# Fitting a nanobody to a yippee-like protein

A tryptophan on a beta strand, with an isoleucine and a glutamate nearby, marked the site addressed on the target, a yippee-like protein from Caryophyllales. A structure prediction model supplied all the structures and binding outcomes described here, and none was measured.

Target sequence: MANESRVYSCNNCLNPVAFSKHLLSKAFVAKSGRAAMFGETMNVTVGEKTVKKLMTGDFTVGEIYCAKCGQVLGWKYFQAHQPNQVYKEGKFILELAKLVKSA

Starting nanobody: QVQLVESGGGLVQAGGSLRLACIASGRTFSIDLMAWFRQAPGKEREFVAAIFWSTGSTYYGESVKGRFTISRDNAKNTVYLQMNRLKPEDTAVYFCAAYLDGEFYDLENGEADFWGQGTQVTVSS

The predicted pose of the binder on its target:
């Protein structure tokens, strides 16, 4: 009972999307607010891979959608071409303003 | 190409205040986020505060929340750090940093795209 990871859920429909035990970092920010990187997610759909040409280099990403309500929650990194960005590959960035932490 | 020049550092007694400025020049239109970091001798660089150019949204490190205020003057391409109720623990070199458009900015493991040379802040007890 007390040993289960807390759950992050979509703030629109309360669909659980990530466990706290998979949280890798809360040190991200975006225009929408703080964001967090997770090693695993659940109950999400990852959209079509697209190449984003950013000033920090090219990334191949897919948008993350809540599987229940379709809210865009963030994106998944598939590939990063710059060596200092490779740590993001395979990881999920979720916007914390779009999540609630469930009890 | 962006150049960042800090000013306003110096020696101040504990409890005092200091205001840092960072002037950005060059291709400043591509900057999305400006930040202050600090590094004390023998310690890793620590995030202090950040502000988005477009929204004005601000973020603070826990050790400075409530005491420091980041602000910007859009017309002057300048970011300020107002530091109040300074403590000896705030002694560090303070660096201005700029992030080009990248959507999500990693303040812990990421590297800013441009850095100033830093300005020394020394808080005496």
């Amino acid at each position: 009972m007390a040993n289960e990871s807390r759950v992050y859920s979509c703030n629109n429909c309360l669909n659980p999307v990530a466990f706290s035990k998979h949280l890798l970092s809360k040190a991200f920010v975006a225009k929408s607010g703080r964001a967090a990187m997770f090693g695993e997610t659940m109950n999400v759909t990852v959209g079509e891979k697209t190449v984003k040409k950013l000033m920090t280099g090219d990334f191949t990403v897919g948008e993350i959608y809540c599987a229940k309500c379709g809210q865009v929650l963030g994106w998944k990194y598939f590939q990063a071409h710059q060596p200092n960005q490779v740590y993001k590959e395979g990881k999920f960035i979720l916007e914390l303003a779009k999540l609630v932490k469930s009890a | 190409q962006v150049q960042l020049v800090e000013s306003g550092g110096g020696l101040v007694q504990a409890g005092g205040s200091l205001r840092l400025a960072c002037i950005a020049s060059g291709r400043t239109f591509s900057i999305d986020l400006m930040a202050w970091f600090r590094q004390a001798p023998g310690k890793e660089r620590e995030f202090v505060a950040a502000i988005f150019w477009s929204t004005g949204s601000t973020y603070y490190g826990e050790s400075v929340k409530g005491r420091f205020t980041i602000s910007r003057d859009n017309a002057k391409n300048t970011v300020y750090l107002q530091m109040n109720r300074l403590k000896p623990e705030d002694t560090a070199v303070y660096f201005c940093a700029a992030y080009l458009d990248g959507e999500f900015y990693d303040l812990e493991n990421g590297e800013a795209d441009f850095w100033g040379q830093g300005t020394q802040v020394t808080v005496s007890s």

Numbering ran sequentially along each chain, without an antibody scheme, and every substitution was in the binder. The target's tryptophan, W75, initially met binder E103 and F104 in CDR3. In the same loop, Y105 and L107 made backbone-to-backbone hydrogen bonds with target V29 and A27. CDR1 and CDR2 lay against the target stretch from V29 to R34.

## F104->V

The first candidate put valine in place of F104, whose ring lay against target A30, A35, W75, I93 and E95. The substitution was computed to be unfavorable and was dropped. Valine reached only target F28 and W75, and binder E103 left W75 for target K52 and L54. The short side chain probably filled the pocket poorly.

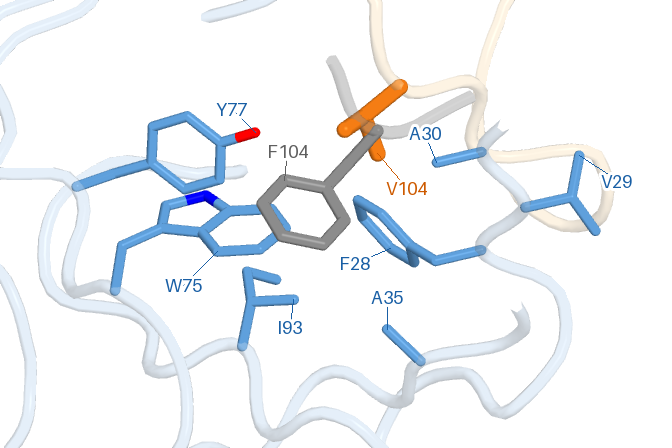
F104->V near target A30, W75 and I93, with the old side chain gray, the new one orange and target residues blue. Only one of the repeated predictions is pictured each time, with dashes for its possible hydrogen bonds; only those that persist from model to model count as bonds in the text.

## F104->Y

Tyrosine added a hydroxyl to the same ring, beside target W75, I93 and E95. This candidate was superior by the score and became the best design so far. Y104 kept most of the packing, exchanged target A35 for G74, and hydrogen-bonded to E95. Giving that carboxylate a partner while preserving the ring's shape plausibly helped in this background.

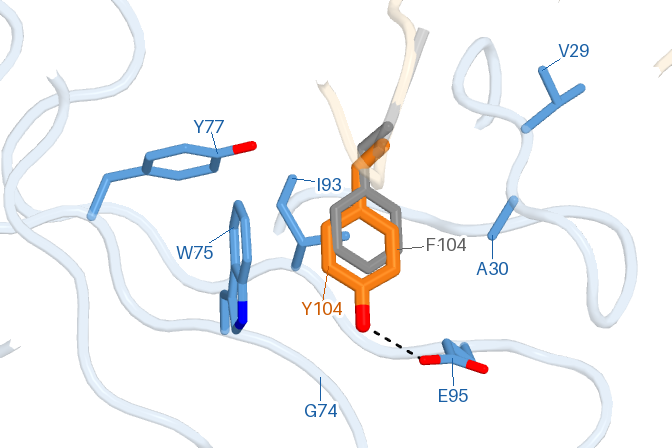
F104->Y among target A30, G74, W75, I93 and E95.

## E108->V

In CDR3, E108 rested on target A27 and was replaced by valine. By the model, binding was about as likely as before, so glutamate stayed. Valine also rested on A27, suggesting that this small contact needed no negative charge.

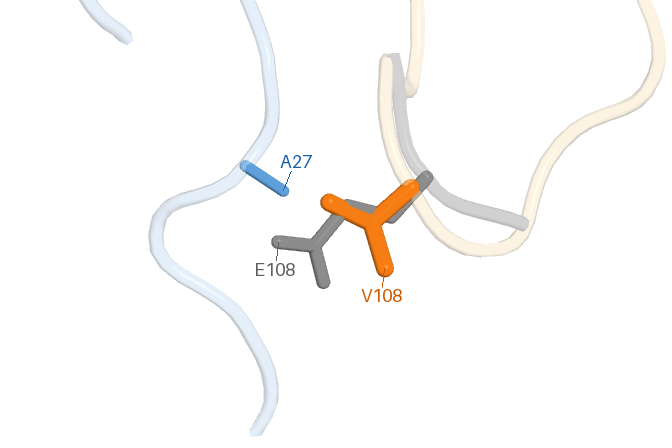
E108->V beside target A27.

## Y104->F and N109->G

This pair removed the Y104 hydroxyl, bonded to target E95, and the side chain of N109 in CDR3, which leaned on target Y87. The candidate was inferior by the score and was set aside. F104 still occupied the pocket but lacked the hydrogen bond, while G109 had no lasting contact. Either loss, or glycine's added flexibility, could have been responsible.

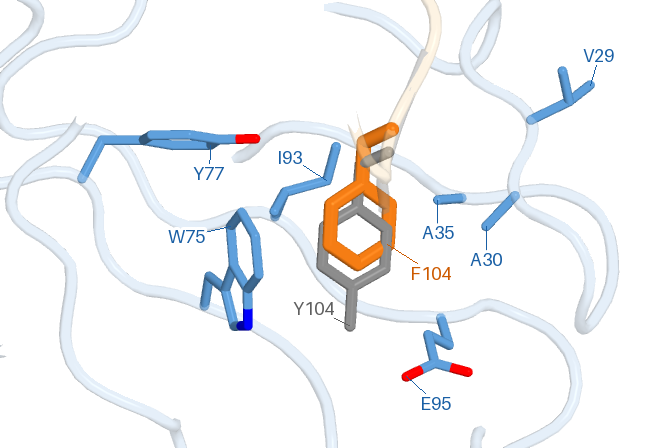
Y104->F with target A30, A35, W75, I93 and E95.

## D32->W and D106->S

Two aspartates changed together. D32 in CDR1 had formed a salt bridge with target K31, and D106 in CDR3 had touched target F28 and Y87, hydrogen-bonding to the latter. The candidate was more likely to bind, by the model, and both substitutions were carried forward.

W32 spread across target V29, A30 and K31, while S106 kept only F28. Nearby, binder L33 reached target V29, binder F52 moved from A30 and K31 to G33, and binder Y59 left V29 and gained a hydrogen bond to R34. Broader nonpolar cover or a smaller, uncharged residue beside F28 may have helped, but neither substitution was tested alone.

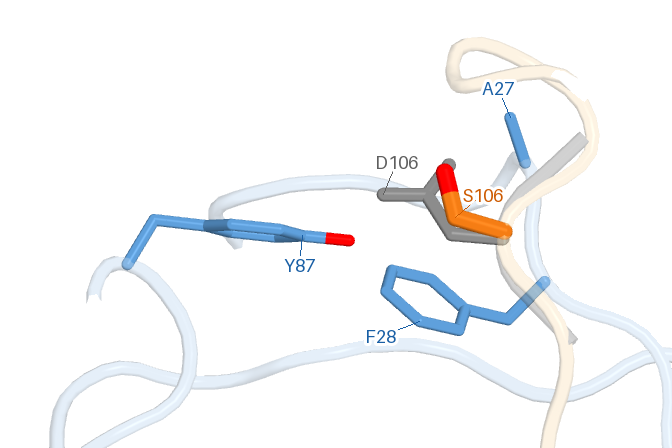
D106->S near target A27, F28 and Y87.

## Y105->F

Y105 in CDR3, which paired its backbone with target V29 and touched T56, became phenylalanine. The substitution was computed to be neutral and was not kept. Both contacts survived, so the hydroxyl appeared to contribute little.

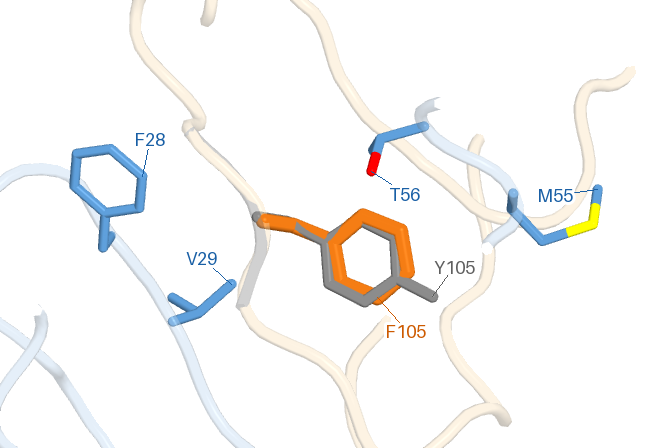
Y105->F with target F28, V29, M55 and T56.

## E108->R and A112->V

Arginine replaced E108, which by then hydrogen-bonded to target S25 as well as touching A27. Valine replaced A112, a CDR3 residue with no stable target contact. Together they were computed to be strongly unfavorable and were discarded. Neither new residue held a contact with the target. The long, positive arginine may have suited this spot poorly, or valine may have disturbed the loop, and the two effects could not be separated.

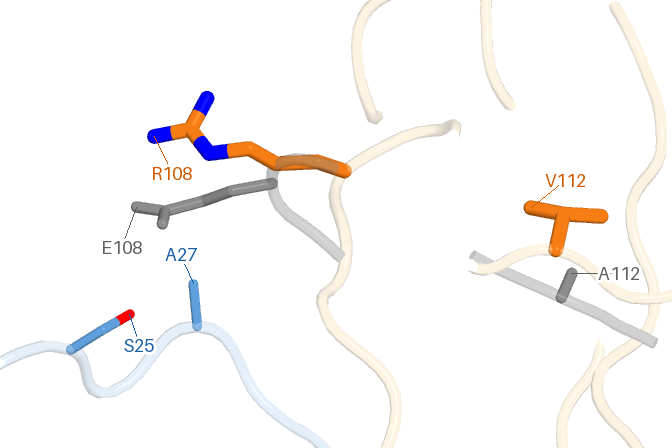
E108->R and A112->V, with target S25 and A27.

## Y104->F

The hydroxyl linking Y104 to target E95 was now removed on its own. The candidate was level with the best design so far by the score, and tyrosine remained. F104 kept all the packing and added target A35. Elsewhere, binder D101 and F114 gained contacts with target M55, while binder E111 left target T56. With W32 and S106 present, the bond to E95 seemed dispensable, perhaps because other contacts compensated.

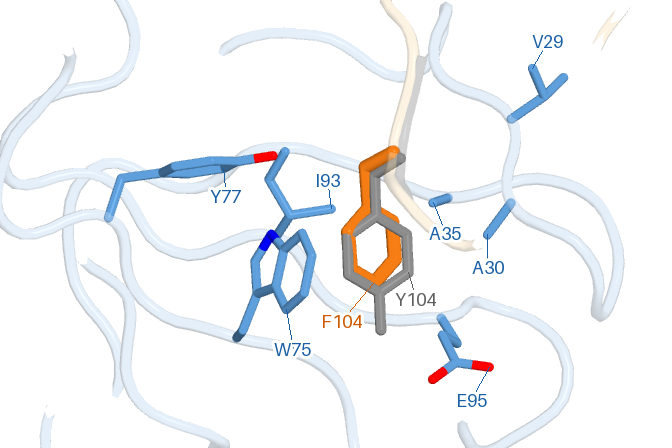
Y104->F among target A30, A35, W75, I93 and E95.

## Y104->N and N109->V

Asparagine replaced the Y104 ring beside target W75 and I93, and valine replaced N109, then hydrogen-bonded to target Y87. By the model, this candidate was far less likely to bind, and it was dropped. It could not be placed reliably on the target, so no new contacts could be read. Giving up ring packing and a polar contact at once was a plausible cause.

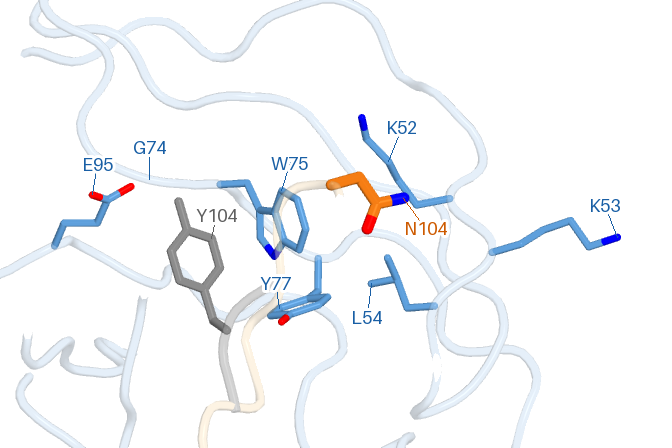
Y104->N laid onto the earlier design's pose, near target L54, G74, W75, Y77 and E95.

## Y104->W

Tryptophan was tried where Y104 met target A30, G74, W75, I93 and E95. The result was far inferior by the score, and tyrosine stayed. W104 kept A30 and W75 but lost the other three, touching target K52 and V61 instead. The double ring was probably too large to sit where a single ring had.

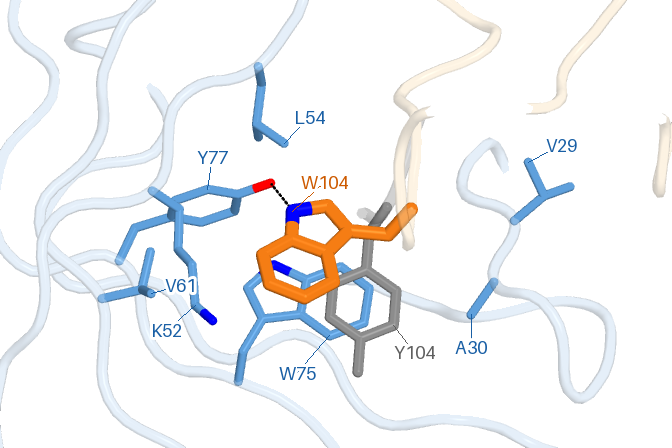
Y104->W with target A30, K52, V61 and W75.

## Y105->W

At the neighboring position, tryptophan replaced Y105, the backbone partner of target V29 and a contact of T56. This was computed to be highly unfavorable and was rejected. W105 lay against target V29, A30 and K31 without the backbone bond. The binder shifted, and its W32 and L33 both lost V29. The larger ring seemingly competed for the surface that CDR1 had covered.

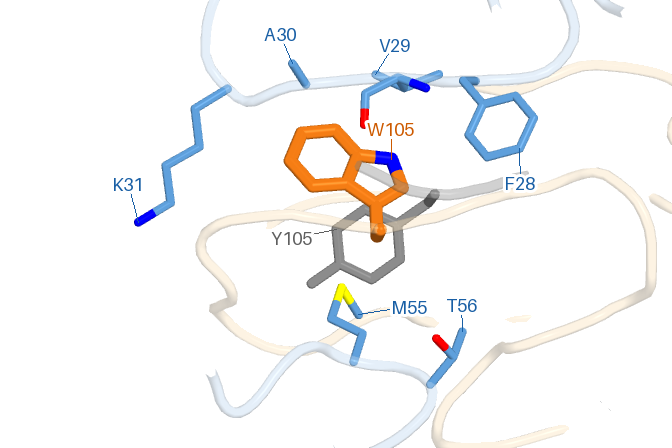
Y105->W near target V29, A30, K31 and T56.

## W32->N and L33->A

Two CDR1 residues were made smaller: W32, which covered target V29, A30 and K31, and L33, which touched V29. Binding became much less likely, by the model, and neither substitution was kept. No trustworthy arrangement of the complex emerged. Loss of nonpolar cover over V29 was a reasonable explanation, though each substitution's share was unknown.

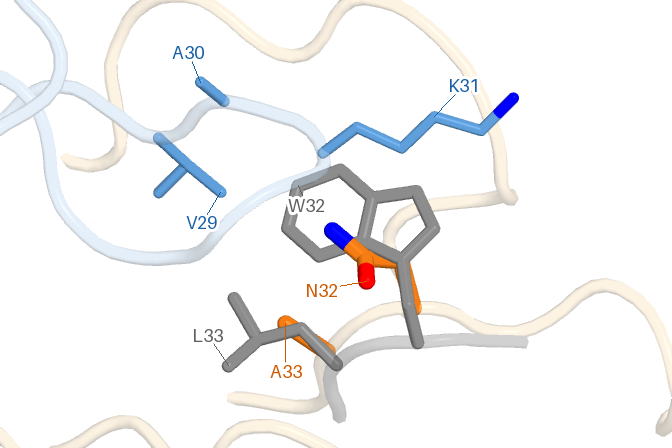
W32->N and L33->A, with target V29, A30 and K31.

## E111->Y

Tyrosine replaced E111 in CDR3, which touched target T56, hydrogen-bonded to Q85 and Y87, and formed a salt bridge with K88. By the score, the candidate was far inferior, so glutamate was retained. Y111 kept T56 but traded those three polar links for a hydrogen bond to target N84. Binder Y59 also lost its bond to target R34. A neutral ring apparently could not replace a carboxylate at this polar helical patch.

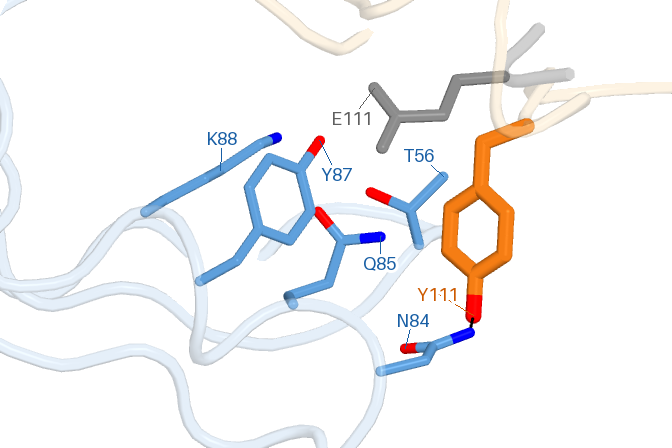
E111->Y beside target T56, N84, Q85, Y87 and K88.

## E103->P

E103 in CDR3, which lay against target L54 and W75 and hydrogen-bonded to T56, became proline. The substitution was computed to be favorable and joined the best design so far. P103 touched only W75, but binder D101 and F114 settled against target M55, with D101 bonding to its backbone. Proline packs well on aromatic rings and restricts the main chain, so it may have steadied a loop shape suited to these contacts.

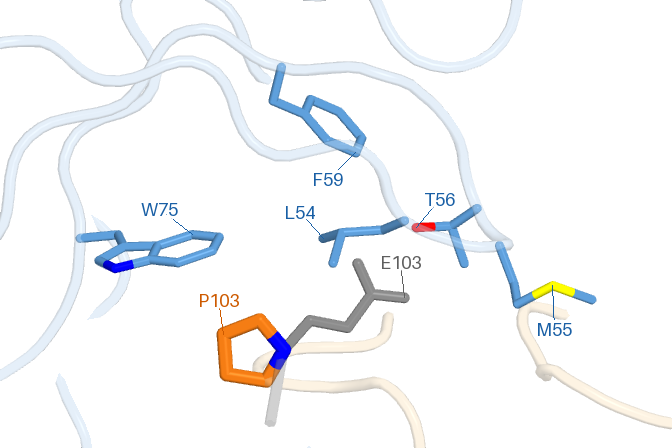
E103->P with target L54, M55, T56 and W75.

## S106->M

Methionine lengthened the side chain at S106, whose sole contact was target F28. The candidate was less likely to bind, by the model, and serine stayed. M106 added target A27 and Y87, but binder E108 lost its hydrogen bond to target S25. The added bulk may have crowded this part of the loop despite touching more of the target.

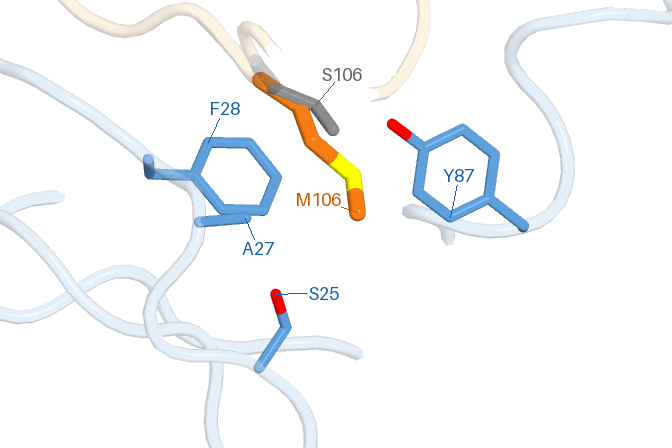
S106->M near target S25, A27, F28 and Y87.

## Y104->R

Arginine took the place of Y104, which packed against target W75 and I93 and bonded to E95. It was computed to be very unfavorable and was not adopted. The model found no dependable placement for the binder, leaving no contacts to explain the result. Although arginine could in principle pair with E95, its flexible, charged side chain probably suited the largely nonpolar pocket poorly.

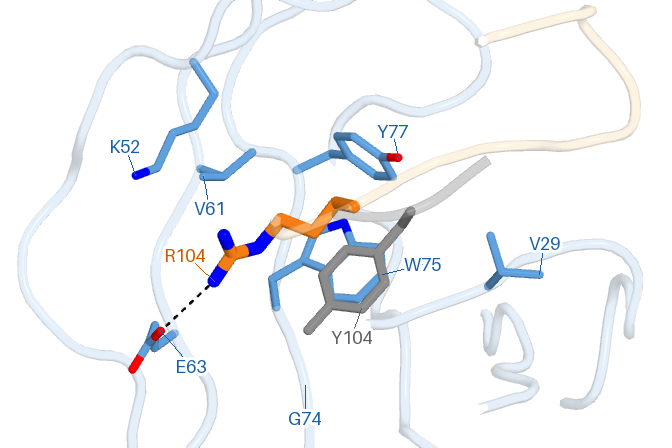
Y104->R with target K52, V61, E63, W75 and Y77.

## Y104->N

Asparagine was next tried alone in place of Y104, amid target A30, G74, W75, I93 and E95. The candidate was inferior by the score and was set aside. N104 kept A30 and I93 and hydrogen-bonded to target Y77, which apparently did not repay the loss of the other three. The setback was smaller than when N109->V accompanied it, but P103 had arrived since, so the difference could not be assigned to position 109 alone.

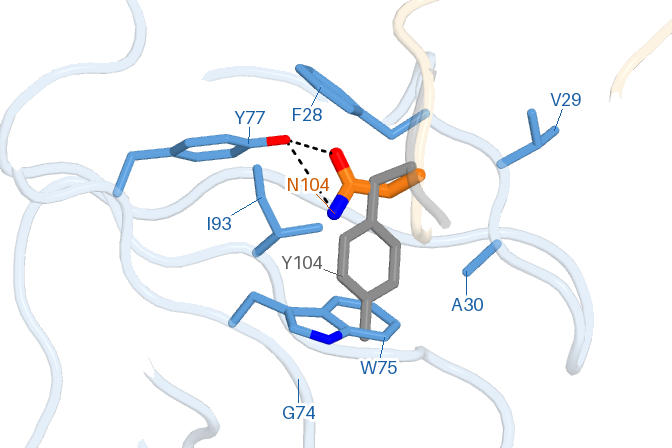
Y104->N among target A30, W75, Y77 and I93.

## F114->Y

A hydroxyl was added to F114, which touched target M55 from the end of CDR3. The score was essentially unchanged, and phenylalanine remained. Y114 made no persistent target contact, suggesting that this ring's contact with M55 counted for little.

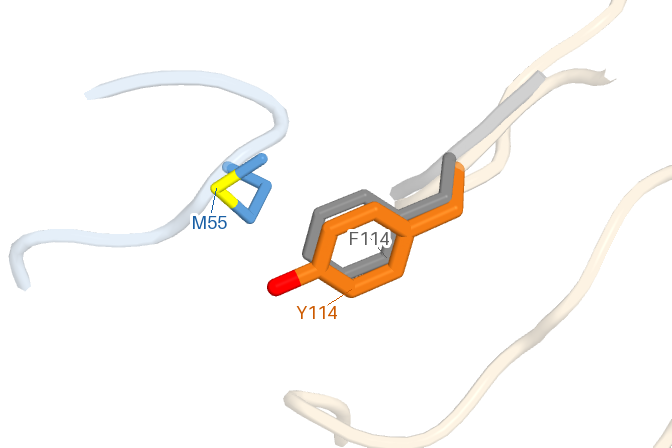
F114->Y beside target M55.

## F52->M

In CDR2, methionine replaced F52, which rested on target V29 and G33. The candidate was about equally likely to bind, by the model, and was not carried forward. M52 touched target K31 and G33, while binder E108 lost its bond to target S25. A flexible nonpolar chain seemed an adequate stand-in for the ring.

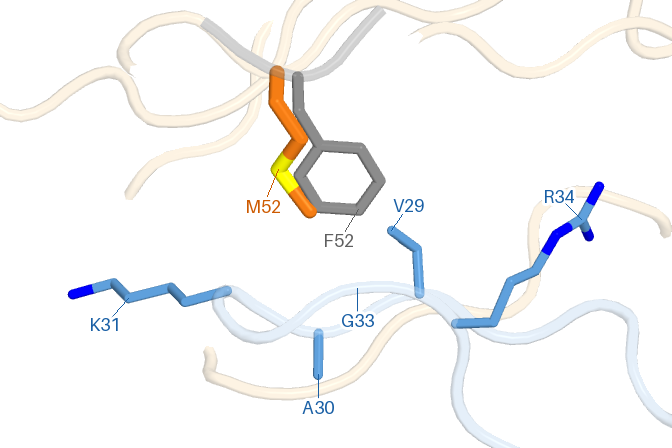
F52->M near target V29, K31 and G33.

## The final design

The best design overall carried D32->W, E103->P, F104->Y and D106->S. It was far superior to the starting nanobody by the score, and its interface was predicted with confidence.

Final sequence: QVQLVESGGGLVQAGGSLRLACIASGRTFSIWLMAWFRQAPGKEREFVAAIFWSTGSTYYGESVKGRFTISRDNAKNTVYLQMNRLKPEDTAVYFCAAYLDGPYYSLENGEADFWGQGTQVTVSS

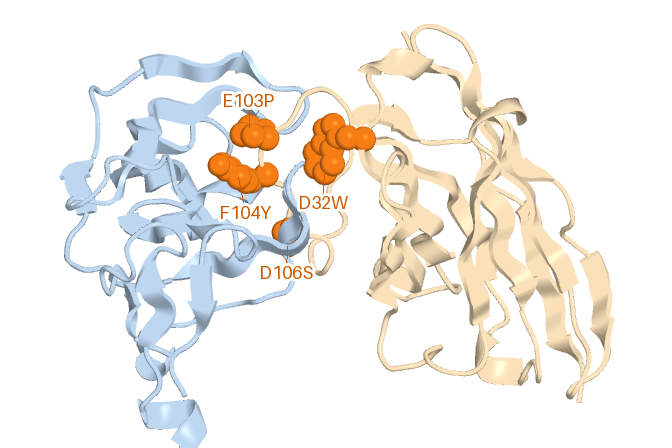
The whole final complex, with the target pale blue, the binder pale orange and the side chains that differ from the start as orange spheres.

## What the predictions favored

The predictions favored a single aromatic ring at binder position 104, seated among target A30, W75, I93 and E95. Tyrosine outscored phenylalanine in the starting background and matched it in a later one. Valine, asparagine and especially tryptophan and arginine were disfavored.

Around that ring, the model preferred proline at 103 against target W75, and backbone pairing of binder 105 and 107 with target V29 and A27. Tyrosine or phenylalanine served at 105, and serine was preferred to methionine at 106. On the flanks, it favored large nonpolar residues at 32 and 33 over target V29, on the evidence of paired substitutions only, and glutamate at 111 facing target Q85 and K88. Binder N109 bonded to target Y87, although its contribution was never isolated.

Methionine at 52, valine at 108 and tyrosine at 114 were tolerated without gain. The changes to avoid, by these predictions, were removing or enlarging the ring at 104, adding bulk at 105 or 106, shrinking 32 and 33 together, exchanging the carboxylate at 111 for a ring, and combining arginine at 108 with valine at 112.